# An antibody Fv against ribosomal protein bS18

An arginine on a helix of small ribosomal subunit protein bS18 was the most distinctive residue of this site, touched by both the heavy and light chains of the starting antibody.

Target sequence: MPRKPDRKPAKDRPNPLDRAGITYIDYKDTELLRKFISDRGKIRSRRVTRVSSQQQRQLARAIKNAREMALLPYATR

Starting design: VH: EVKLQESGGGLVQPGGSMKLSCVASGFTFSEFWMSWVRQSPEKGLEWVAEITDKKRNYATHYAESVKGKFIISRDDSKSRLYLQMNSLRAEDTGIYYCVLNVGLRTLPPYWGQGTSVTVSS VL: DIQLTQSPAFMAASPGEKVTITCSVSSSVLLMVVHWYQQKSETSPKPWIYGTSNLASGVPVRFSGSGSGTSYSLTISSMEAEDAATYYCQQQMEFPVTFGGGTKLEIK

Here is the predicted structure of the unmutated complex.
Amino acid sequence: MPRKPDRKPAKDRPNPLDRAGITYIDYKDTELLRKFISDRGKIRSRRVTRVSSQQQRQLARAIKNAREMALLPYATR
Amino acid sequence: EVKLQESGGGLVQPGGSMKLSCVASGFTFSEFWMSWVRQSPEKGLEWVAEITDKKRNYATHYAESVKGKFIISRDDSKSRLYLQMNSLRAEDTGIYYCVLNVGLRTLPPYWGQGTSVTVSS
Amino acid sequence: DIQLTQSPAFMAASPGEKVTITCSVSSSVLLMVVHWYQQKSETSPKPWIYGTSNLASGVPVRFSGSGSGTSYSLTISSMEAEDAATYYCQQQMEFPVTFGGGTKLEIK
């Protein structure tokens, strides 16, 4: 079967935190934070997540706080 | 108490134009995203357009069916939302609602009572 | 476009009966949530459940919302006569914003 051609992402792919109405990123909300962490435990880049630079800093702070409180593991090698 | 009041609807001939207005009170209007949603028996609830806040540079988005003929805008100093509707067709007939759609974890969306738009020859 | 399919389109329930209305989402995206609205005859839709599971102000605790991925539901633990209405689900995570076709719920 021939493979369908790849399509570019739609121009209208919105910021998922804005669309979900998430204005405060709580370090205790580990279900949310895990969606922004890769398999290796690194915070996913803004190119993948499409959040703002301010939101990225908030995610990084919340993930750091969650790790310090033993709610999330630190990154593995 | 959040209040949204639409106005400007009525009867218009195909090809005509109409401008809807919504006055808002009970919240800091400039901090919230606003939308227009319409309802008809044939199509049910149909999102029309959205406009963001000042922080997001008042970016706009439109349903494909109205892109290029409707213009959403806002005036934060008057707490008003607008919808300029051009090149109207029968399929644009419906009740048009002003919708406050913001922070899903903190404030639920609120809807006005609607204003009726009829496009008929 | 993300299609929302509500099931059932129509139902009736006796007082005290448990009611479940479902909303199937054609594809899920990051942080997908679903909102629910109640609409009674001759009135505008009212926010009922937002962010999948949060009750709007004044909504009786017999209502609950749940779901994830592509499957969401609104549940009434014990049907009351005042719950007879049309219920709509909505997603706004991706453009265009879309609504379900509605579920008309009647009291027996």

All structures and binding outcomes here were computed, and none was measured. Numbering runs sequentially along each chain.

That arginine, target Arg19, formed a salt bridge with heavy Glu50, hydrogen-bonded to the backbone of light Gln92, and lay against heavy Trp33, light Met93 and light Phe95. Nearby, light Leu30 and Leu31 covered a largely nonpolar patch around target Pro16 and Phe36.

## The light-chain loops

In trial 1, predicted affinity for the light Phe95→Val variant went up. In CDR-L3, the phenylalanine had rested against target Asp12, Pro14 and Arg19, whereas valine only grazed Arg19. The ring may have crowded this spot. This variant became the reference, the best design so far, on which trials were built and judged until another surpassed it.

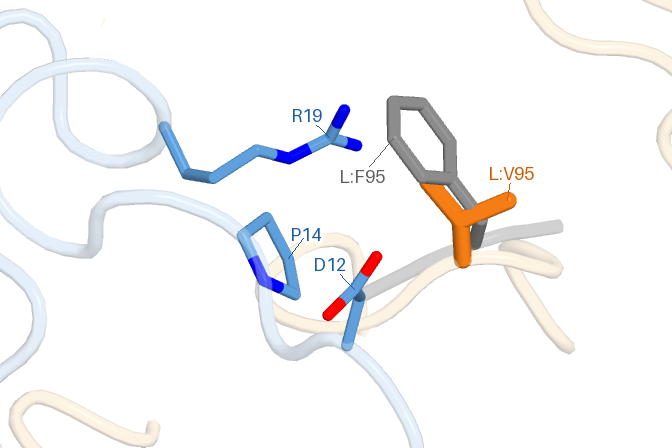
Light Phe95→Val is shown with target Asp12, Pro14 and Arg19, the old side chain in gray, the new in orange and the target in blue. Here and below, any dashes link polar atoms that lie close in one sampled model; the text counts only contacts that most of the models share.

In trial 2, with light Leu31→Ala + Glu94→Asn, modelled recognition was poorer than in the reference. Leu31 in CDR-L1 had contacted target Pro16, Leu17, Leu32, Lys35 and Phe36, while light Glu94 hardly reached the target. Neither new residue could be placed reliably. Lost hydrophobic burial is a plausible cause, but the substitutions were not separated.

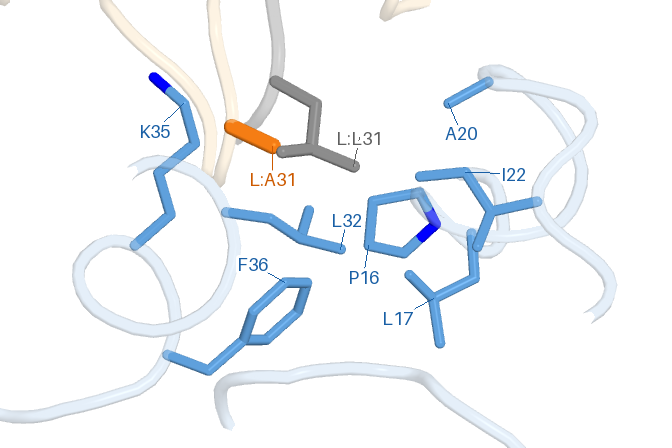
Light Leu31→Ala is shown with target Pro16, Leu17, Leu32, Lys35, Phe36 and their neighbours.

## CDR-H3 and the end of the helix

In trial 3, heavy Arg105→Lys had a neutral influence on predicted binding. Arginine had leaned on target Ile22 and paired with Asp29; lysine kept the charge but made no lasting contact. Those interactions apparently contributed little, and arginine stayed.

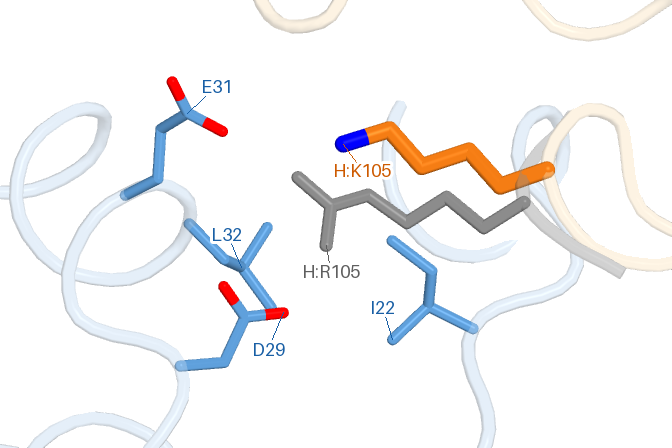
Heavy Arg105→Lys is shown with target Ile22, Asp29, Glu31 and Leu32.

In trial 4, computed affinity for heavy Leu104→Ile rose. Both isomers sat against target Ala20 and hydrogen-bonded to it backbone to backbone. Elsewhere, light Gln92 gained a hydrogen bond to the backbone of target Arg19, so the altered branching may have helped the interface settle. Isoleucine was carried forward.

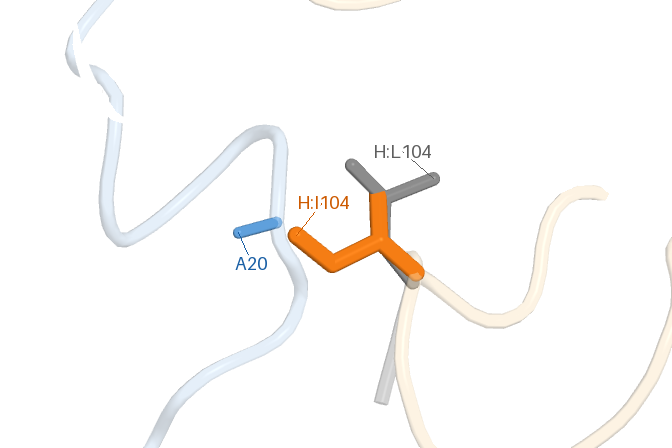
Heavy Leu104→Ile is shown with target Ala20.

## The nonpolar patch and the rim

In trial 5, the light Leu30→Phe variant was predicted to recognize the target less well than the reference. Leucine had reached target Pro16, Lys35, Phe36 and Thr49; phenylalanine retained only Pro16. A flat, rigid ring probably fitted this surface less well than a branched chain.

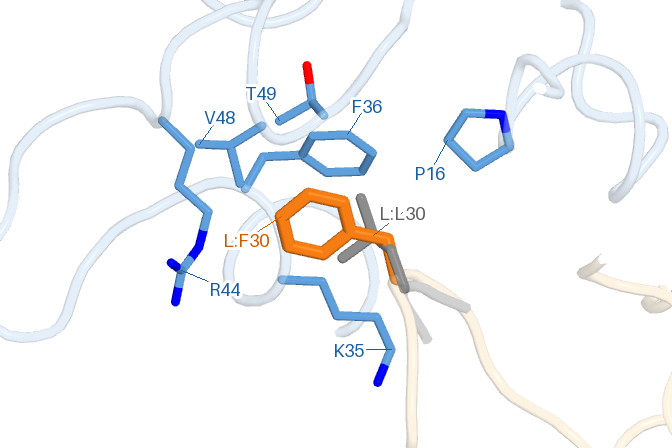
Light Leu30→Phe is shown with target Pro16, Lys35, Phe36, Arg44, Val48 and Thr49.

In trial 6, heavy Arg56→Asn + light Glu94→Trp neither favored nor disfavored modelled binding. Asparagine gave up the CDR-H2 salt bridge to target Asp18, while tryptophan added packing against target Arg13 and Pro14. The effects may have cancelled or both been small, and neither substitution was kept.

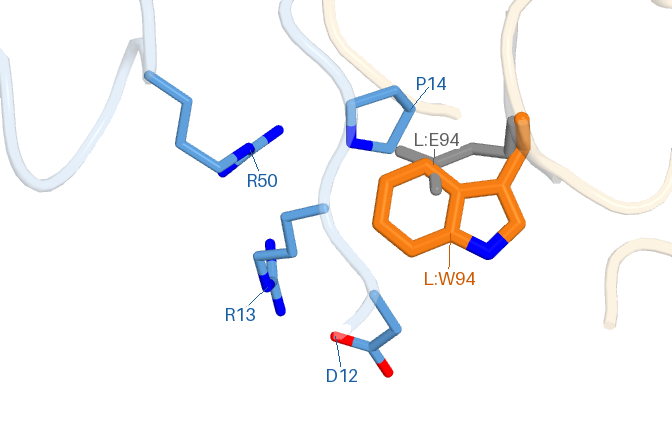
Light Glu94→Trp is shown with target Asp12, Arg13, Pro14 and Arg50.

## CDR-H3 along target Ala20 to Ile22

In trial 7, predicted affinity for heavy Val102→Gly + Gly103→Arg increased. Valine had made no stable contact, and its replacement just brushed target Ala20. The new arginine lay against target Gly21, previously only skimmed. Heavy Ile104 also reached target Ile22, and heavy Arg105 paired with target Glu31. Moving the flexible glycine may have reseated the loop, though neither substitution could be credited alone. Both entered the reference.

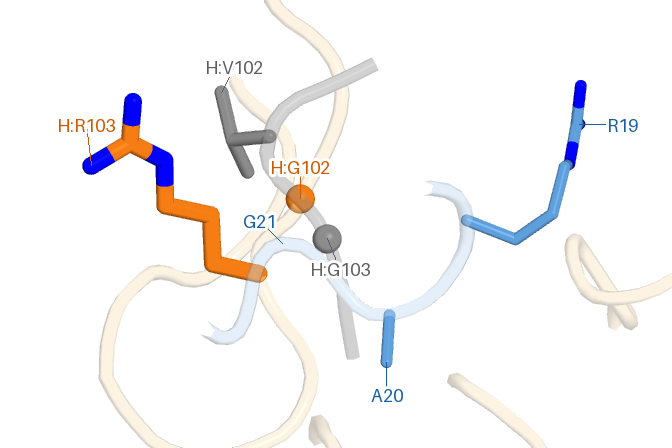
Heavy Val102→Gly + Gly103→Arg is shown with target Arg19, Ala20 and Gly21.

In trial 8, with heavy Ile104→Thr, computed recognition about equalled that of the reference. Threonine kept the packing and backbone hydrogen bond with target Ala20 but lost Ile22, and heavy Arg105 released target Glu31. The backbone bond, which needs no particular side chain, may explain this tolerance. Isoleucine stayed.

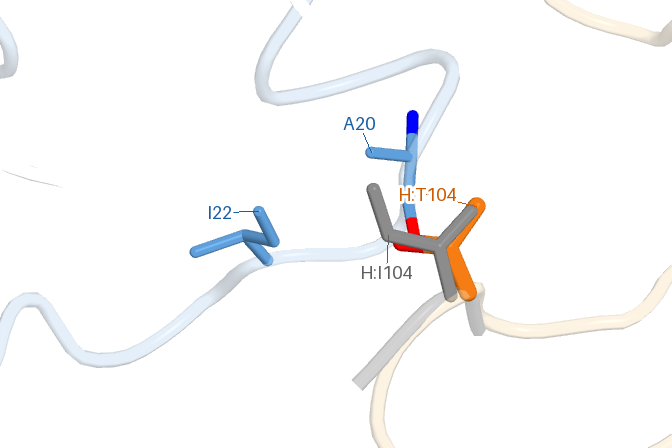
Heavy Ile104→Thr is shown with target Ala20 and Ile22.

## Around target Asp18, Arg19 and Ala20

In trial 9, heavy Glu50→Met strongly disfavored predicted binding. Methionine still touched target Arg19 but could not replace the salt bridge from CDR-H2. Enclosing a positive charge without its acidic partner was the likely cost.

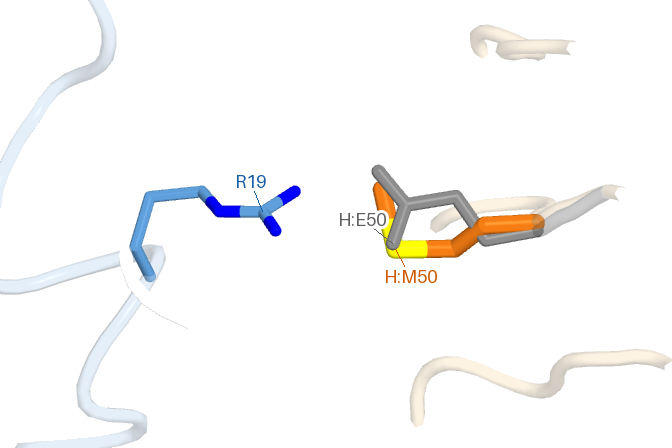
Heavy Glu50→Met is shown with target Arg19, the old binder overlaid on the new pose.

In trial 10, expected affinity for heavy Arg56→Tyr stayed about the same. Tyrosine replaced the salt bridge to target Asp18 with a hydrogen bond and packing, while light Glu94 gained a salt bridge to target Arg13. A positive charge seemed unnecessary at heavy position 56, and the reference stood.

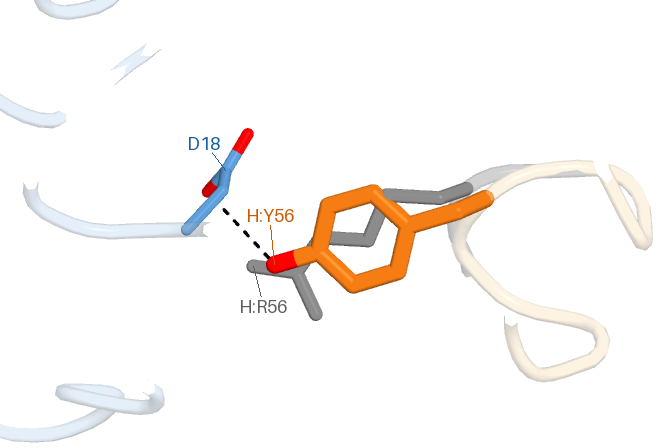
Heavy Arg56→Tyr is shown with target Asp18.

In trial 11, the light Val97→Leu variant roughly matched the reference in modelled recognition. Either CDR-L3 side chain only grazed target Arg19, although heavy Arg56 gained packing against target Asp18. The extra carbon offered no evident benefit and was not kept.

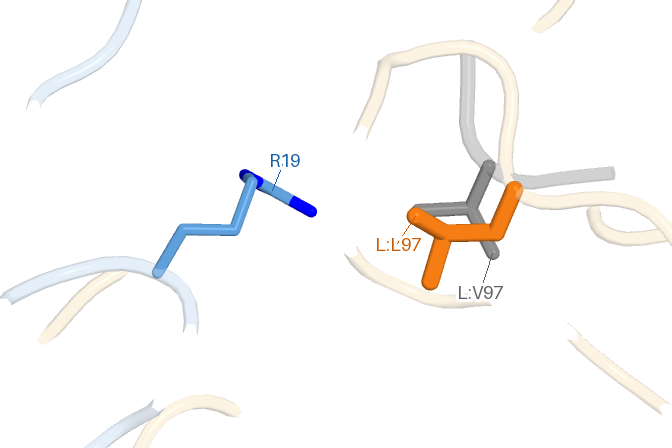
Light Val97→Leu is shown with target Arg19.

In trial 12, heavy Gly102→Met disfavored computed binding. Methionine, like glycine, scarcely met target Ala20, while heavy Arg105 lost target Ile22 and Glu31. Since similar losses were harmless in trial 3, the cost may instead have come from added bulk or reduced backbone freedom in the loop.

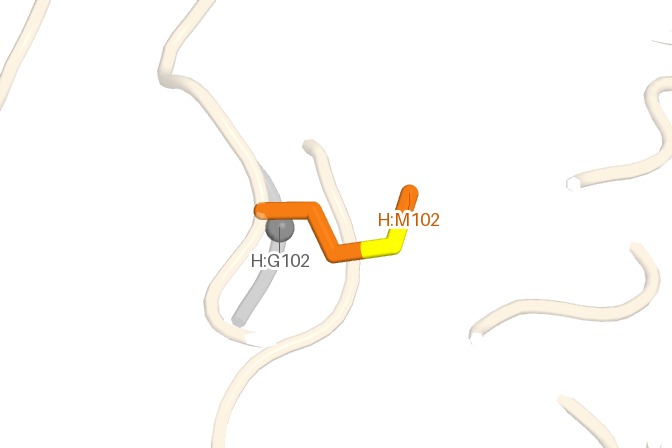
Heavy Gly102→Met is shown with no target residue near enough to draw.

In trial 13, predicted affinity for heavy Arg56→Phe was essentially unchanged. The ring rested on target Asp18 with no salt bridge or hydrogen bond, suggesting that even polarity was optional here. Arginine remained.

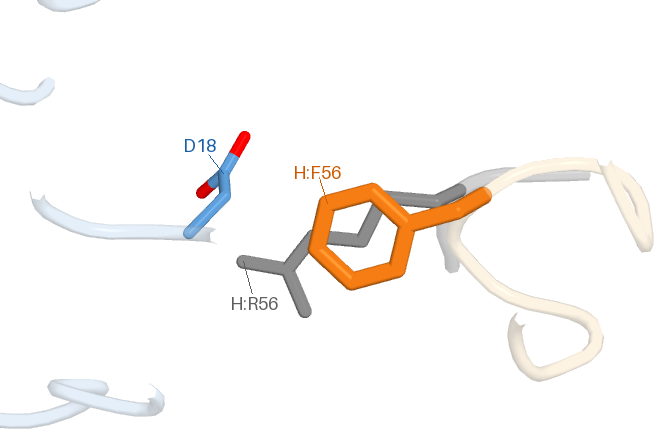
Heavy Arg56→Phe is shown with target Asp18.

In trial 14, with light Gln92→Glu, modelled recognition fell below that of the reference. The residue's own backbone still bonded to target Arg19, but its side-chain bond to the Arg19 backbone disappeared. Heavy Arg105 also lost target Ile22 and Glu31. An amide can donate a hydrogen bond and a carboxylate cannot, which plausibly explains the result.

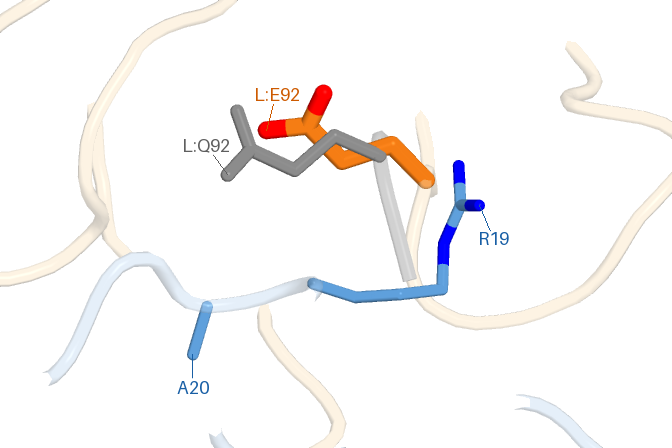
Light Gln92→Glu is shown with target Arg19 and Ala20.

In trial 15, light Gln92→Pro + Val97→His worked against predicted binding. Proline lost glutamine's hydrogen bonding to target Arg19, while histidine gained a hydrogen bond and packing there. Heavy Ile104 left target Ile22, and heavy Arg56 added packing on target Asp18. Losing glutamine may have outweighed the gains, consistent with trial 14, though neither substitution was tested alone.

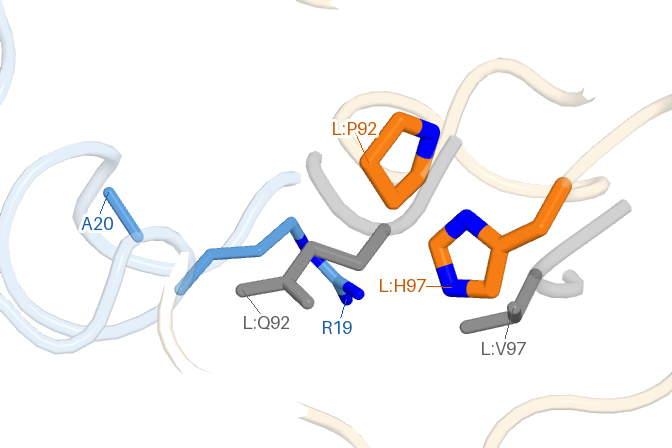
Light Gln92→Pro + Val97→His is shown with target Arg19 and Ala20.

## The periphery

In trial 16, computed affinity for heavy Arg105→Leu held about level. Leucine preserved contact with target Ile22 but not the salt bridges to Asp29 and Glu31. Such ion pairs often barely repay the cost of displacing water, which would also fit the lysine result. The reference was retained.

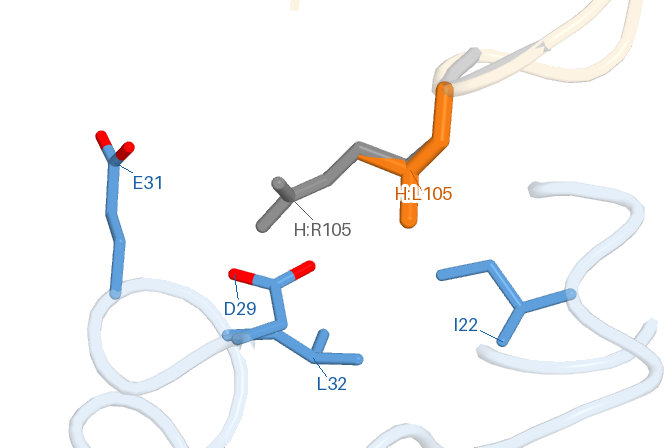
Heavy Arg105→Leu is shown with target Ile22, Asp29, Glu31 and Leu32.

In trial 17, the heavy Thr52→Ala variant was predicted to recognize the target about as well as the reference. Neither residue engaged the target consistently from CDR-H2. Heavy Arg56 gained packing on target Asp18, while heavy Ile104 and Arg105 lost target Ile22 and Glu31, respectively. Threonine stayed.

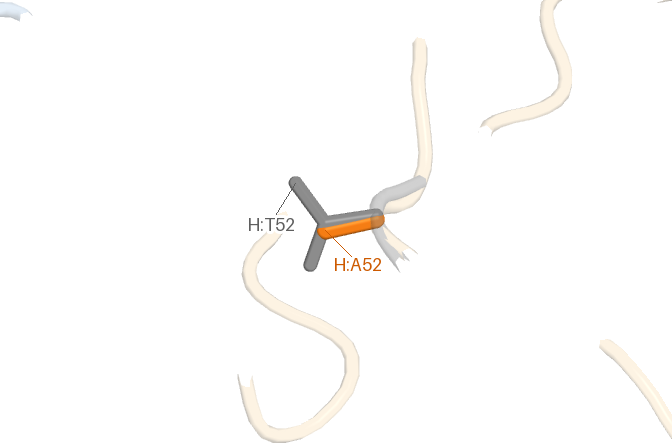
Heavy Thr52→Ala is shown with the old binder overlaid on the new pose and no target residue near enough to draw.

In trial 18, light Glu94→Ile was neutral for modelled binding. Glutamate had skimmed target Pro14 and Arg19, whereas isoleucine settled against Pro14. Added nonpolar contact with this loop brought no clear advantage, and the substitution was not adopted.

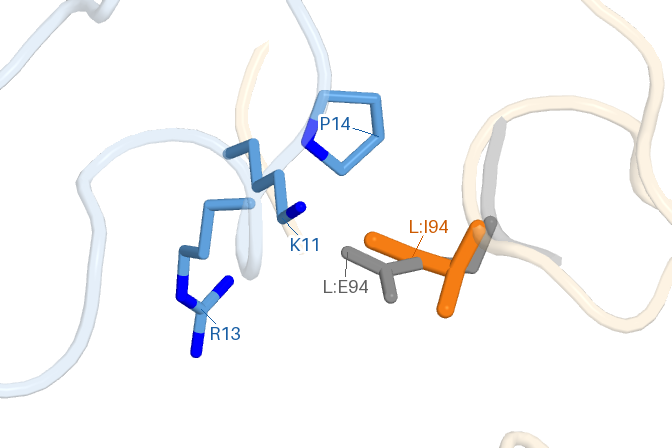
Light Glu94→Ile is shown with target Lys11, Arg13 and Pro14.

## The whole interface

The best design was the reference established in trial 7, carrying light Phe95→Val with heavy Val102→Gly + Gly103→Arg + Leu104→Ile. Its predicted binding was far better than that of the start, and its interface was modelled with moderate confidence.

Final design: VH: EVKLQESGGGLVQPGGSMKLSCVASGFTFSEFWMSWVRQSPEKGLEWVAEITDKKRNYATHYAESVKGKFIISRDDSKSRLYLQMNSLRAEDTGIYYCVLNGRIRTLPPYWGQGTSVTVSS VL: DIQLTQSPAFMAASPGEKVTITCSVSSSVLLMVVHWYQQKSETSPKPWIYGTSNLASGVPVRFSGSGSGTSYSLTISSMEAEDAATYYCQQQMEVPVTFGGGTKLEIK

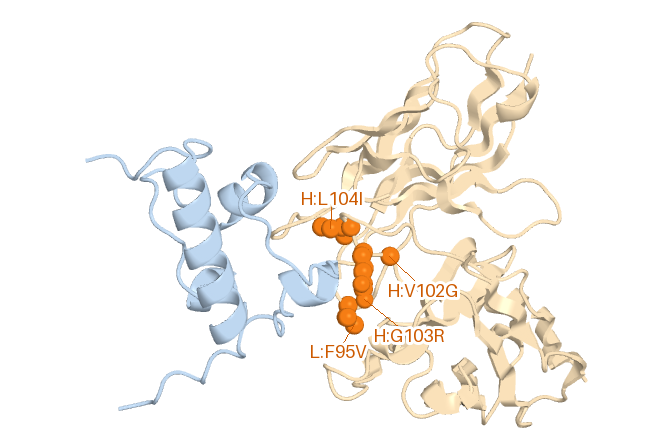
The final complex is shown with the target in pale blue, the binder in pale orange and the side chains that differ from the start as orange spheres.

The predictions favored a binder organized around target Arg19, with an acid at heavy 50 and an amide donor at light 92. Heavy Trp33 and light Met93 flanked that arginine but were never varied. On the patch around target Pro16 and Phe36, they favored leucine at light 30 and probably light 31. Along target Ala20 to Ile22, they favored heavy Gly102 with Arg103, followed by a beta-branched residue, isoleucine or threonine, whose backbone bonded to the target.

Heavy 52, 56 and 105 and light 94 and 97 tolerated the single substitutions tried. The changes to avoid, by these predictions, were removing the charge at heavy 50 above all, then losing the donor at light 92, placing phenylalanine at light 30 or 95, and adding bulk at heavy 102.